# Side-chain swaps in an antibody Fv against a helix-turn-helix regulator

A helical glutamate, sitting beside a patch of leucines and isoleucines, was the most distinctive residue of this site on a helix-turn-helix transcriptional regulator from Bacilli. The binder was an antibody Fv, numbered here sequentially along each chain rather than by an antibody scheme. All structures and binding changes came from computation, and none was measured.

Target sequence: MLGRNIKLLRISENLSQDDLAKKIKVSKQSIYVWEKGEVLPDCENLMILSKYFDISIDSLVNTKLSISKTNTKTSEK

Starting design: VH: EVQLVQSGAEVKKPGASVKVSCKASGYTFTSYHMHWVRQAPGQGLEWIGYIIPRHGTTTYARKFQGRVTMTADTSTSTVYMELSSLRSEDTAVYYCARDLGLIGIPLPYWGQGTLVTVSS VL: DVQVTQSPSSLSASVGDRVTITCRSSQSIEPDSPYSTLSWYLHKPGKAPQLLIYEISSRASGVPDRFSGSGSGTDFTLTISSLQPEDFATYYCQQSDLVSATFGQGTKVEIK

In silico complex, binder last:
């Protein structure tokens, strides 16, 4: 779930794995293994990802992100 | 309410550049992408690309790569689109449009449009 | 390159008619795809485009329920169940993926 969501968010910002690694100051290998689900990001890196993508850690970890599921809040006028 | 207010009409000569502004209000500017879409006379809608104001990251349609530059000024909640090396076929109404957020591309909010006329 | 083709290019109809517009995408779109989707817009001369349908079948805020969207795979349909005078406009479908969008060529609906 988490690796899938990281990949979707990265692609939606038109970033390569190397581009994202540079933006959040981690190795390209870290992005690769996170997206494949081989290694989980630690708490510090989860907070960095959350801030970078402007998404809660709960959503990043527990929500199945999708182009068809991403909506504005109904309270926006 | 969400409002997108664009700069006024422009008349340009071939080879020049144009920079159109789009001032946003009524929402958290950095939480959404801003898109640009144009319509030339007698033609359909054409997507140009978007900018992510939070980072300044841009994505351009292949047709416009090399000629378009989008920037965002978060202090004024304003997005700019600059199109260079203008040709007569660039005559169009240019719209800014805000998407649904995070990774959505459907465009529920649109500016009023800016007519750019390119003529010799 | 994704190609998006609408049919018909134009049509004439009377108030109260059921109108159907089709959209064909060269890229298949599955209903729960996380990577691509399809939307419909209305555009009147001198006005900004208006989002009607997103996620294939979801009506945007404020859109009357006479507008409905359906389809899967490469074939999608916008239906206006009872055409109203204000529905005179050009309609566009839009196929989108995470980093790009393609509009169909448009369907002009003229009221008789």
């Amino acid at each position: 779930m988490l690796g899938r969501n990281i990949k979707l968010l990265r692609i939606s910002e038109n970033l390569s794995q190397d581009d994202l690694a540079k933006k959040i100051k981690v190795s390209k290998q870290s992005i690769y293994v996170w997206e494949k689900g081989e290694v989980l990001p630690d708490c510090e890196n989860l907070m960095i990802l959350s801030k970078y993508f402007d998404i809660s850690i709960d959503s990043l970890v527990n929500t199945k992100l999708s182009i068809s599921k991403t909506n504005t809040k109904t309270s926006e006028k | 309410e969400v409002q997108l207010v664009q700069s006024g009409a422009e008349v340009k000569k071939p080879g020049a550049s144009v920079k159109v502004s789009c001032k946003a209000s009524g929402y958290t500017f950095t939480s959404y992408h801003m898109h640009w879409v144009r319509q030339a006379p007698g033609q359909g809608l054409e997507w140009i690309g978007y900018i992510i104001p939070r980072h300044g990251t841009t994505t351009y349609a292949r047709k416009f790569q090399g000629r378009v530059t989008m920037t965002a000024d978060t202090s004024t909640s304003t997005v700019y689109m600059e199109l260079s090396s203008l040709r007569s076929e660039d005559t169009a109404v240019y719209y800014c449009a805000r998407d649904l957020g995070l990774i959505g591309i459907p465009l529920p909010y649109w500016g009023q449009g800016t007519l750019v006329t390119v003529s010799s | 390159d994704v190609q998006v083709t609408q049919s018909p290019s134009s049509l004439s109809a009377s108030v109260g008619d059921r109108v159907t517009i089709t959209c064909r995408s060269s890229q298949s779109i599955e209903p729960d795809s996380p990577y691509s989707t399809l939307s419909w817009y209305l555009h009147k001369p001198g006005k900004a485009p208006q989002l009607l349908i997103y996620e294939i079948s979801s009506r945007a805020s404020g859109v009357p329920d006479r507008f409905s969207g359906s389809g899967s795979g490469t074939d999608f349909t916008l239906t206006i169940s009872s055409l109203q005078p204000e529905d005179f406009a050009t309609y566009y479908c839009q196929q989108s993926d995470l980093v790009s969008a393609t509009f169909g060529q448009g369907t002009k609906v003229e009221i008789k």

At the start, CDR-H2 faced that glutamate, target E13, along with target Y52, F53 and D54. CDR-H3 and the light chain covered target L8, L9, I11 and the loop around I67. Each step was made on the best design so far, called the parent.

## Step 1: heavy-chain I52S + I103V

Heavy-chain I52 in CDR-H2 rested against target E13, while I103 in CDR-H3 touched target L9, S12, L65, S66 and I67. Bearing I52S + I103V, the binder was predicted to bind more strongly, and it became the parent.

The serine hydrogen-bonded to target E13, as did heavy-chain H33, although heavy-chain R54 lost its salt bridge there. The valine sat against target L8, L9, S12 and S66. A hydroxyl plausibly suited the carboxylate better than a hydrocarbon did, but this step alone could not separate the swaps.

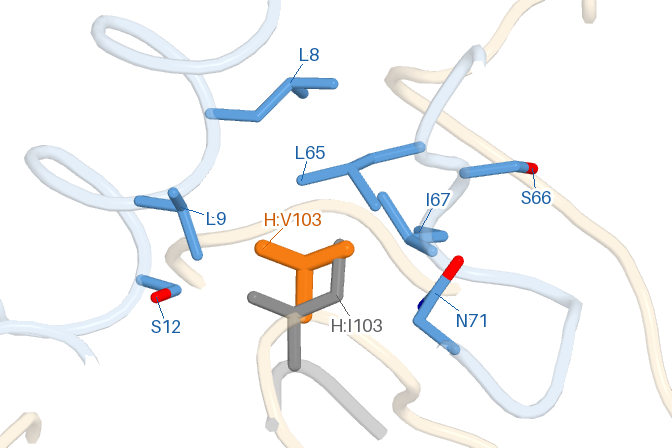
Heavy-chain I103V, with the old side chain gray, the new one orange, and target residues including L8, L9, S12 and S66 blue. Only one of the repeated predictions is pictured each time, with dashes for its possible hydrogen bonds; the text follows the consensus of the predictions, so the two can differ.

## Step 2: heavy-chain H55W + G104H

Heavy-chain H55 in CDR-H2 lay against target E13 and Y52, hydrogen-bonding to the former and to the latter's backbone. Heavy-chain G104 in CDR-H3 only grazed target S66, I67, K69 and N71. According to the model, H55W + G104H likely diminished binding greatly.

No reliable bound arrangement emerged. Either larger side chain might have crowded the interface, but there were no contacts to confirm it.

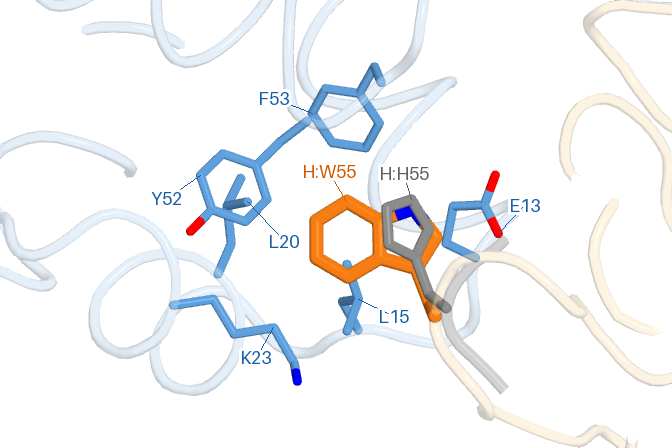
Heavy-chain H55W with target residues including E13, L15, Y52 and F53.

## Step 3: heavy-chain Y27H + light-chain P34I

Heavy-chain Y27 in CDR-H1 had no consistent target contact. Light-chain P34 in CDR-L1 touched target L8 and S66 and shared a backbone hydrogen bond with I67. For Y27H + P34I, the computed result was a loss relative to the parent.

The histidine stayed off the target, while the isoleucine kept the proline's contacts and added target R4. The contacts did not explain the loss, and either swap could have altered its loop's shape.

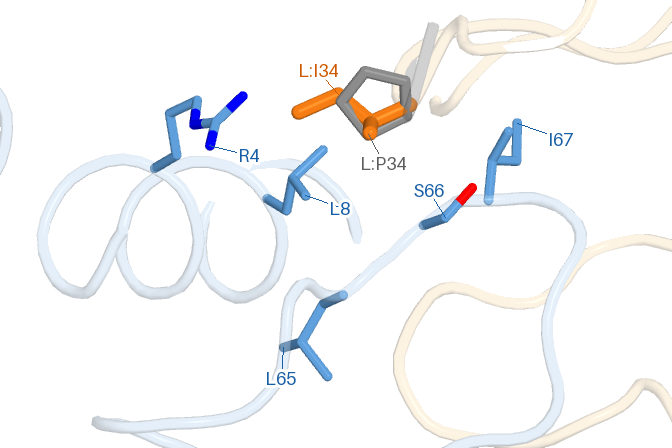
Light-chain P34I near target R4, L8, S66 and I67.

## Step 4: light-chain P34E

Light-chain P34E put an acid in place of the same proline, beside target L8, S66 and I67. This binder was expected to bind less avidly than the parent.

The glutamate kept those contacts and formed salt bridges with target R4 and K64, while light-chain E55 stopped nestling against target K69. Exposed salt bridges often earn little, and these probably did not repay the loss of proline's backbone rigidity.

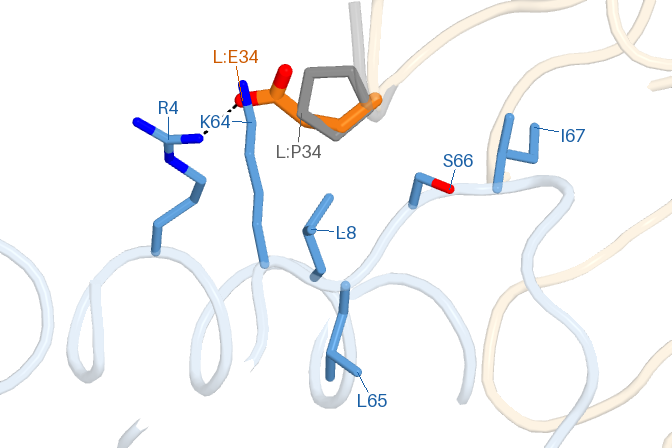
Light-chain P34E with target R4, L8, K64 and the loop through I67.

## Step 5: heavy-chain H55R

Heavy-chain H55R changed only the histidine that bridged target E13 and Y52. Modelled binding came out far weaker than for the parent.

Arginine still touched both residues and bonded to the Y52 backbone, but the hydrogen bond to E13 disappeared and no salt bridge replaced it. The compact imidazole seemingly had the geometry to bond to both partners, which a longer, positive side chain could not reproduce.

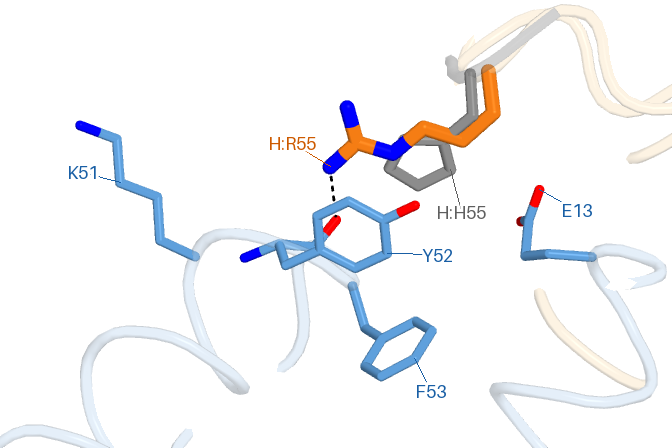
Heavy-chain H55R beside target E13, K51, Y52 and F53.

## Step 6: heavy-chain Y32L

Heavy-chain Y32 in CDR-H1 leaned on E76 in the target's C-terminal tail. Y32L gave a predicted binder much looser than the parent.

Leucine made no lasting target contact, and neighbouring heavy-chain S31 lost its hold on target K73 and S75. The aromatic ring may have both met the tail and positioned the rest of CDR-H1.

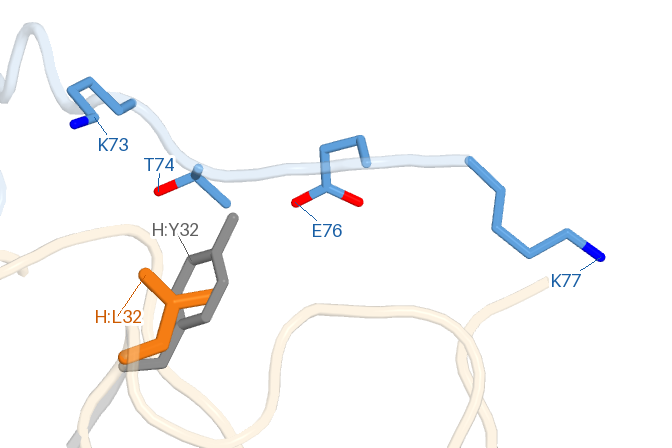
Heavy-chain Y32L with target K73, T74, E76 and K77.

## Step 7: heavy-chain S31N + light-chain D97V

Heavy-chain S31 in CDR-H1 hydrogen-bonded to target S75 and, through its backbone, to K73. Light-chain D97 in CDR-L3 merely brushed target I67. Carrying S31N + D97V, the binder was predicted to bind much less strongly.

Asparagine kept the S75 bond but lost the one to K73, and valine had no stable contact. Heavy-chain R54 also lost its bonds to the backbone of target K51 and Y52. That suggested a wider shift, attributable to neither swap alone.

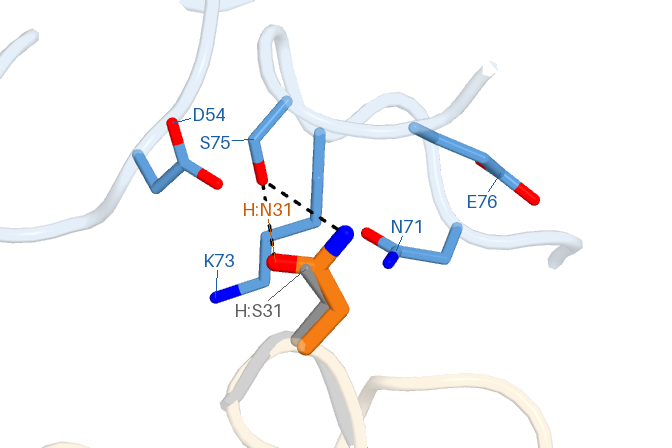
Heavy-chain S31N near target D54, K73, S75 and E76.

## Step 8: light-chain S96D

Light-chain S96 in CDR-L3 made only glancing contact with target I67. By the model's account, S96D likely weakened binding sharply.

Aspartate scarcely reached I67 either, but heavy-chain L100 and light-chain E55 both lost close contact with target K69. A charge may have been poorly accommodated among the loops, though the local contacts offered little explanation.

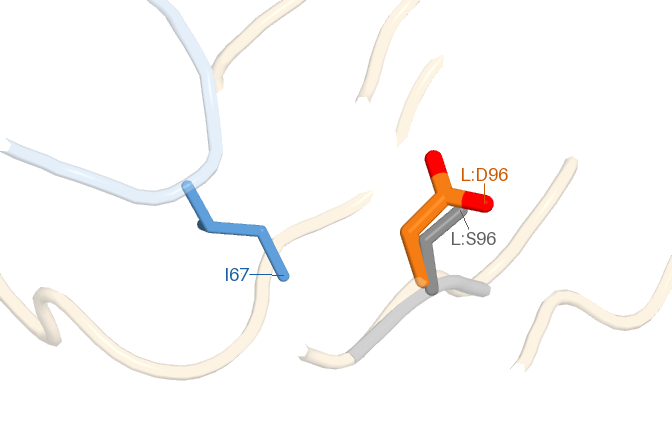
Light-chain S96D and target I67.

## Step 9: heavy-chain T28I

Heavy-chain T28 in CDR-H1 hydrogen-bonded to target E76. For T28I, the computed result was rough parity with the parent, which was kept.

Isoleucine traded the hydrogen bond for simple contact with the same glutamate. That bond to the target's tail was probably worth little, as is common where water competes.

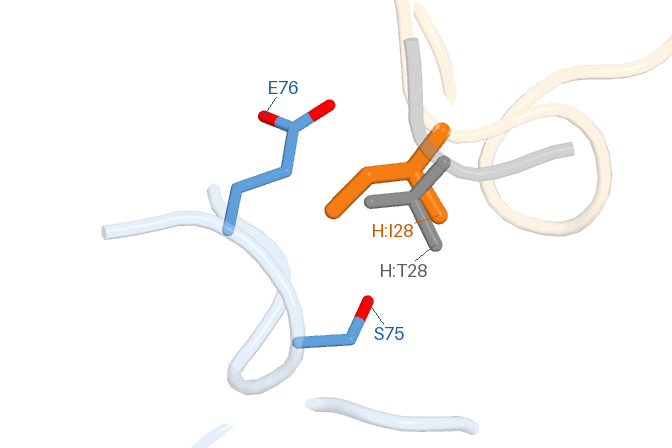
Heavy-chain T28I next to target S75 and E76.

## Step 10: heavy-chain H55S + I105Y

Heavy-chain H55 spanned target E13 and Y52, while I105 in CDR-H3 held target I67 through side-chain contact and a backbone hydrogen bond. The binder with H55S + I105Y was expected to bind far less avidly than the parent.

Serine bonded to E13 but let go of Y52. Tyrosine spread over target S66, I67 and S68, bonding to the S66 backbone while the backbone pairing with I67 vanished. Either loss could have been responsible.

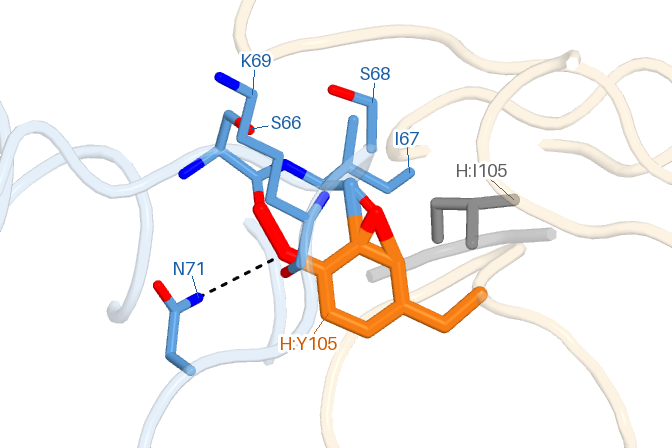
Heavy-chain I105Y along target S66, I67, S68 and K69.

## Step 11: heavy-chain R54D

Heavy-chain R54 in CDR-H2 formed a salt bridge with target D54 and bonded to the backbone of target K51 and Y52. With R54D, predicted binding came out weaker than for the parent.

The new aspartate found a salt bridge with target K73 but sat close to the like charge of target D54. Repulsion and the missing backbone bonds likely outweighed the new pairing.

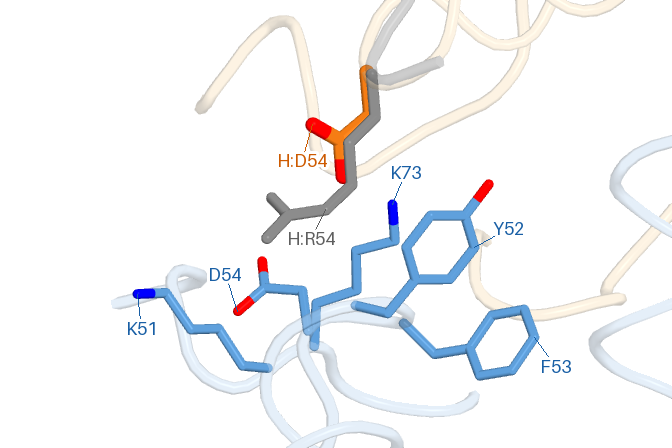
Heavy-chain R54D with target K51, Y52, D54 and K73.

## Step 12: heavy-chain V103M

Heavy-chain V103 was tucked among target L8, L9, S12 and S66. When V103M was evaluated, the modelled binder was looser than the parent.

Methionine kept L8 and S12 and reached target L65, but gave up L9 and S66. Heavy-chain L102 also lost target I55. A long, flexible chain apparently fitted this spot less well than a compact, branched one.

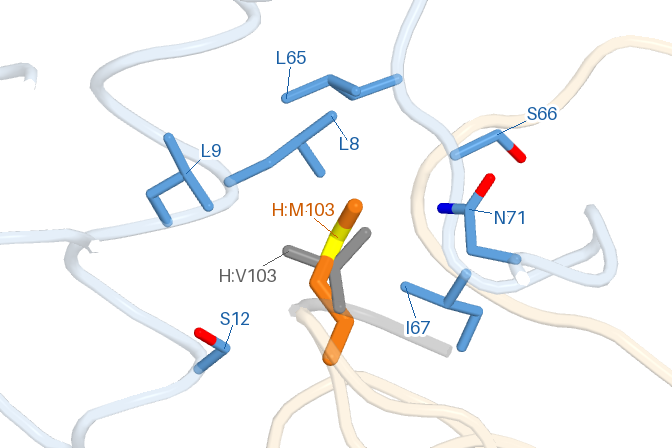
Heavy-chain V103M among target L8, L9, S12, L65 and S66.

## Step 13: heavy-chain Y27G

Heavy-chain Y27G removed a CDR-H1 ring that had no persistent target contact. Bearing this swap, the binder was predicted to bind less strongly.

Glycine only skimmed target E76. Elsewhere, CDR-H3 gained some contact, while light-chain E55 lost its salt bridge with target K69. The effect was presumably indirect, with the tyrosine supporting the fold of its own loop.

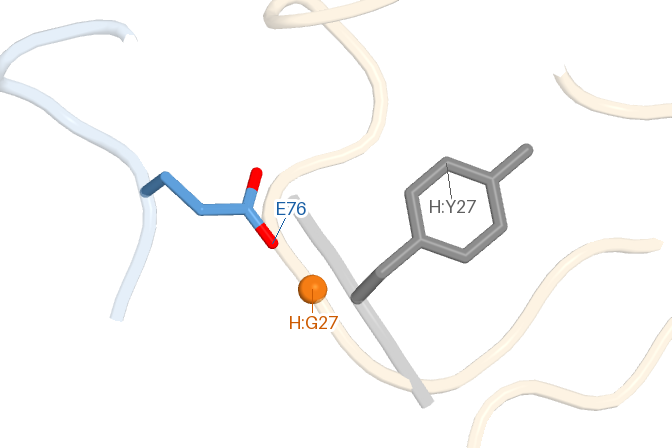
Heavy-chain Y27G and target E76.

## Step 14: heavy-chain R54Y + T57W

In CDR-H2, heavy-chain R54 engaged target K51, Y52 and D54, and heavy-chain T57 hydrogen-bonded to both the side chain and backbone of target E13. From what the model said, R54Y + T57W likely reduced binding by a large margin.

The complex could not be placed with confidence. Bulky aromatics may have disrupted this polar network, but their separate effects remained unknown.

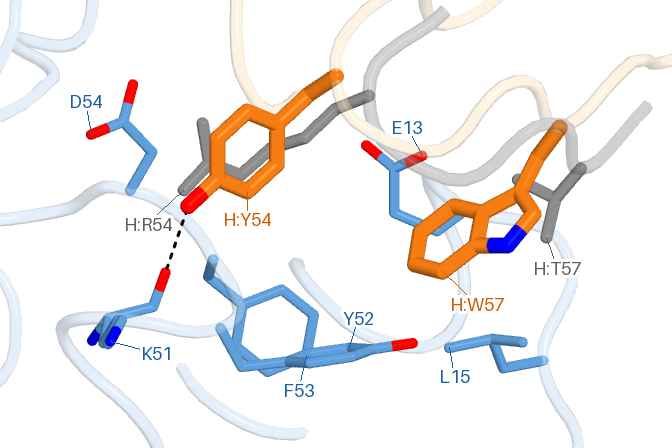
Heavy-chain R54Y + T57W with target residues including E13, K51, Y52 and D54.

## Step 15: light-chain P34D

Light-chain P34D brought a short acid to the proline position facing target L8, S66 and I67. The computed outcome was a loss against the parent.

Aspartate kept the backbone bond to I67 and paired with target R4 and K64, but no longer rested on L8 or S66. Together with the glutamate result, this suggested that proline's shape mattered more than complementary charge.

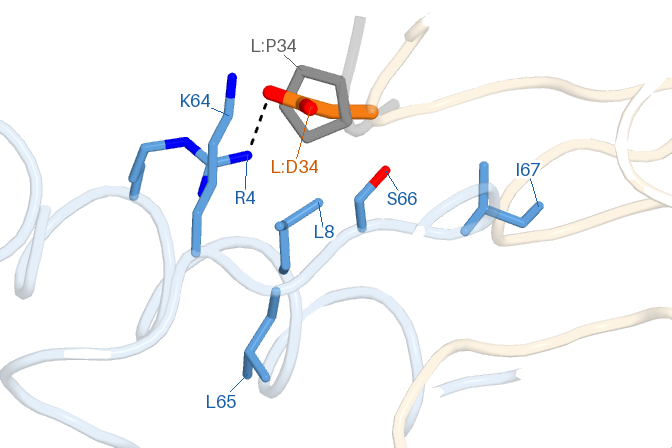
Light-chain P34D near target R4, L8, K64 and I67.

## Step 16: heavy-chain V103I

Heavy-chain V103I restored the starting residue where valine touched target L8, L9, S12 and S66. This binder was expected to bind about as avidly as the parent, so valine stayed.

Isoleucine kept those contacts and added target L65. Since the two beta-branched residues appeared interchangeable, the gain in step 1 most likely came from heavy-chain I52S.

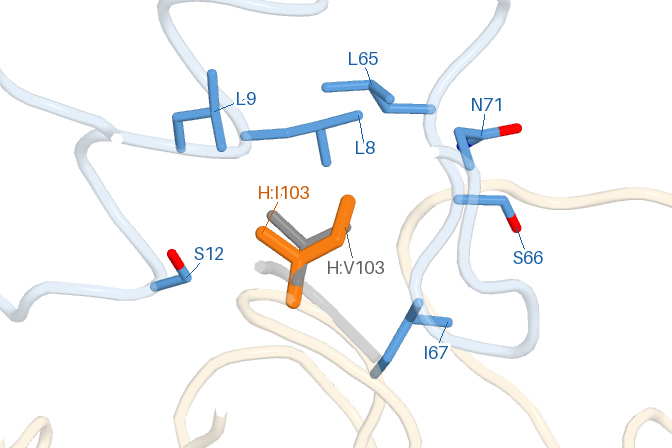
Heavy-chain V103I among target L8, L9, S12, L65 and S66.

## Step 17: light-chain V99L

Light-chain V99 in CDR-L3 only just reached target I11 in the parent. With V99L, predicted binding came out stronger, and the swap was carried forward.

Leucine settled against target I11 and N14. Elsewhere, the backbone of heavy-chain L102 bonded to target N71, while heavy-chain S31 released target K73 and S75. The extra carbon probably closed a gap over the hydrophobic I11.

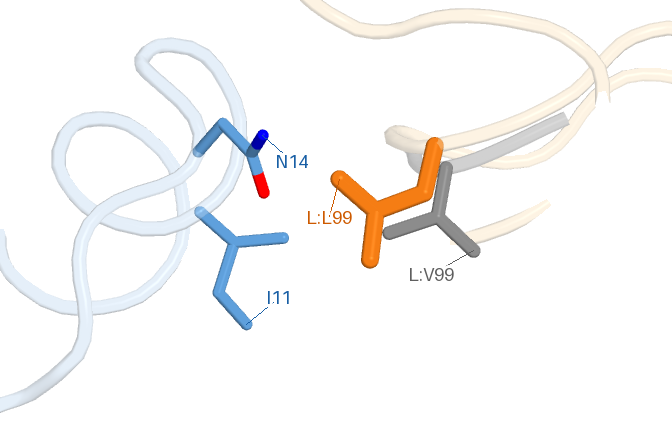
Light-chain V99L beside target I11 and N14.

## Step 18: light-chain Y35W

Light-chain Y35 in CDR-L1 lay across target R4 and L8. Y35W produced a binder modelled as tighter than the parent, and it was kept.

Tryptophan retained both contacts and extended to target K7. Heavy-chain L102 and V103 picked up target L9 and L65 respectively, although the recent N71 bond and light-chain contact with N14 were lost. The broader ring likely covered more of the helix, including the aliphatic stems of its basic residues.

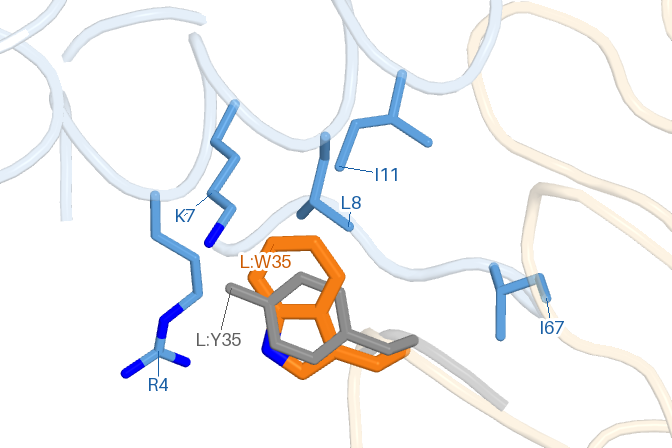
Light-chain Y35W with target R4, K7, L8, I11 and I67.

## The final design

The best design combined heavy-chain I52S + I103V with light-chain Y35W + V99L. It was predicted to bind far better than the start, with a confidently modelled interface.

Final sequence: VH: EVQLVQSGAEVKKPGASVKVSCKASGYTFTSYHMHWVRQAPGQGLEWIGYISPRHGTTTYARKFQGRVTMTADTSTSTVYMELSSLRSEDTAVYYCARDLGLVGIPLPYWGQGTLVTVSS VL: DVQVTQSPSSLSASVGDRVTITCRSSQSIEPDSPWSTLSWYLHKPGKAPQLLIYEISSRASGVPDRFSGSGSGTDFTLTISSLQPEDFATYYCQQSDLLSATFGQGTKVEIK

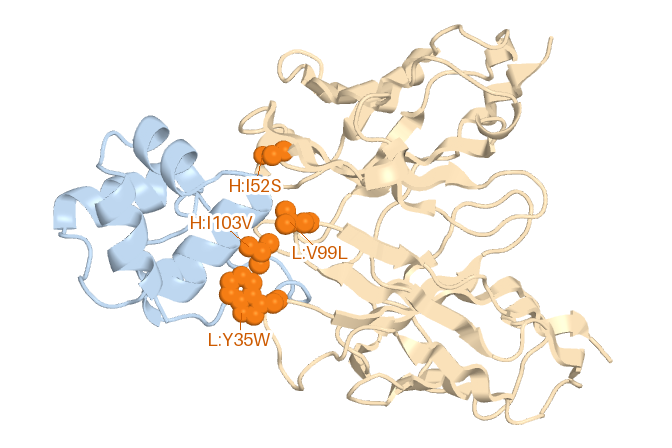
The whole final complex, with the target pale blue, the binder pale orange and the side chains that differ from the start as orange spheres.

## What this target wanted from a binder

Around target E13, the predictions favored compact hydrogen-bonding side chains: heavy-chain H33, S52, H55 and T57, with H55 also reaching target Y52. Next to them, they favored arginine at heavy-chain 54, opposite target D54.

Over target L8, L9 and I11, they favored fitted hydrophobic residues. That meant valine or isoleucine at heavy-chain 103, leucine at light-chain 99 and tryptophan at light-chain 35, alongside the unchanged heavy-chain L102 and light-chain L98. Heavy-chain I105 and light-chain P34 held target I67 backbone to backbone.

The predictions disfavored trading light-chain P34 for salt bridges, placing an acid at heavy-chain 54 or light-chain 96, and putting long, flexible chains at heavy-chain 55 or 103. They also favored keeping heavy-chain Y27 and Y32, even though neither was a steady contact in the final interface.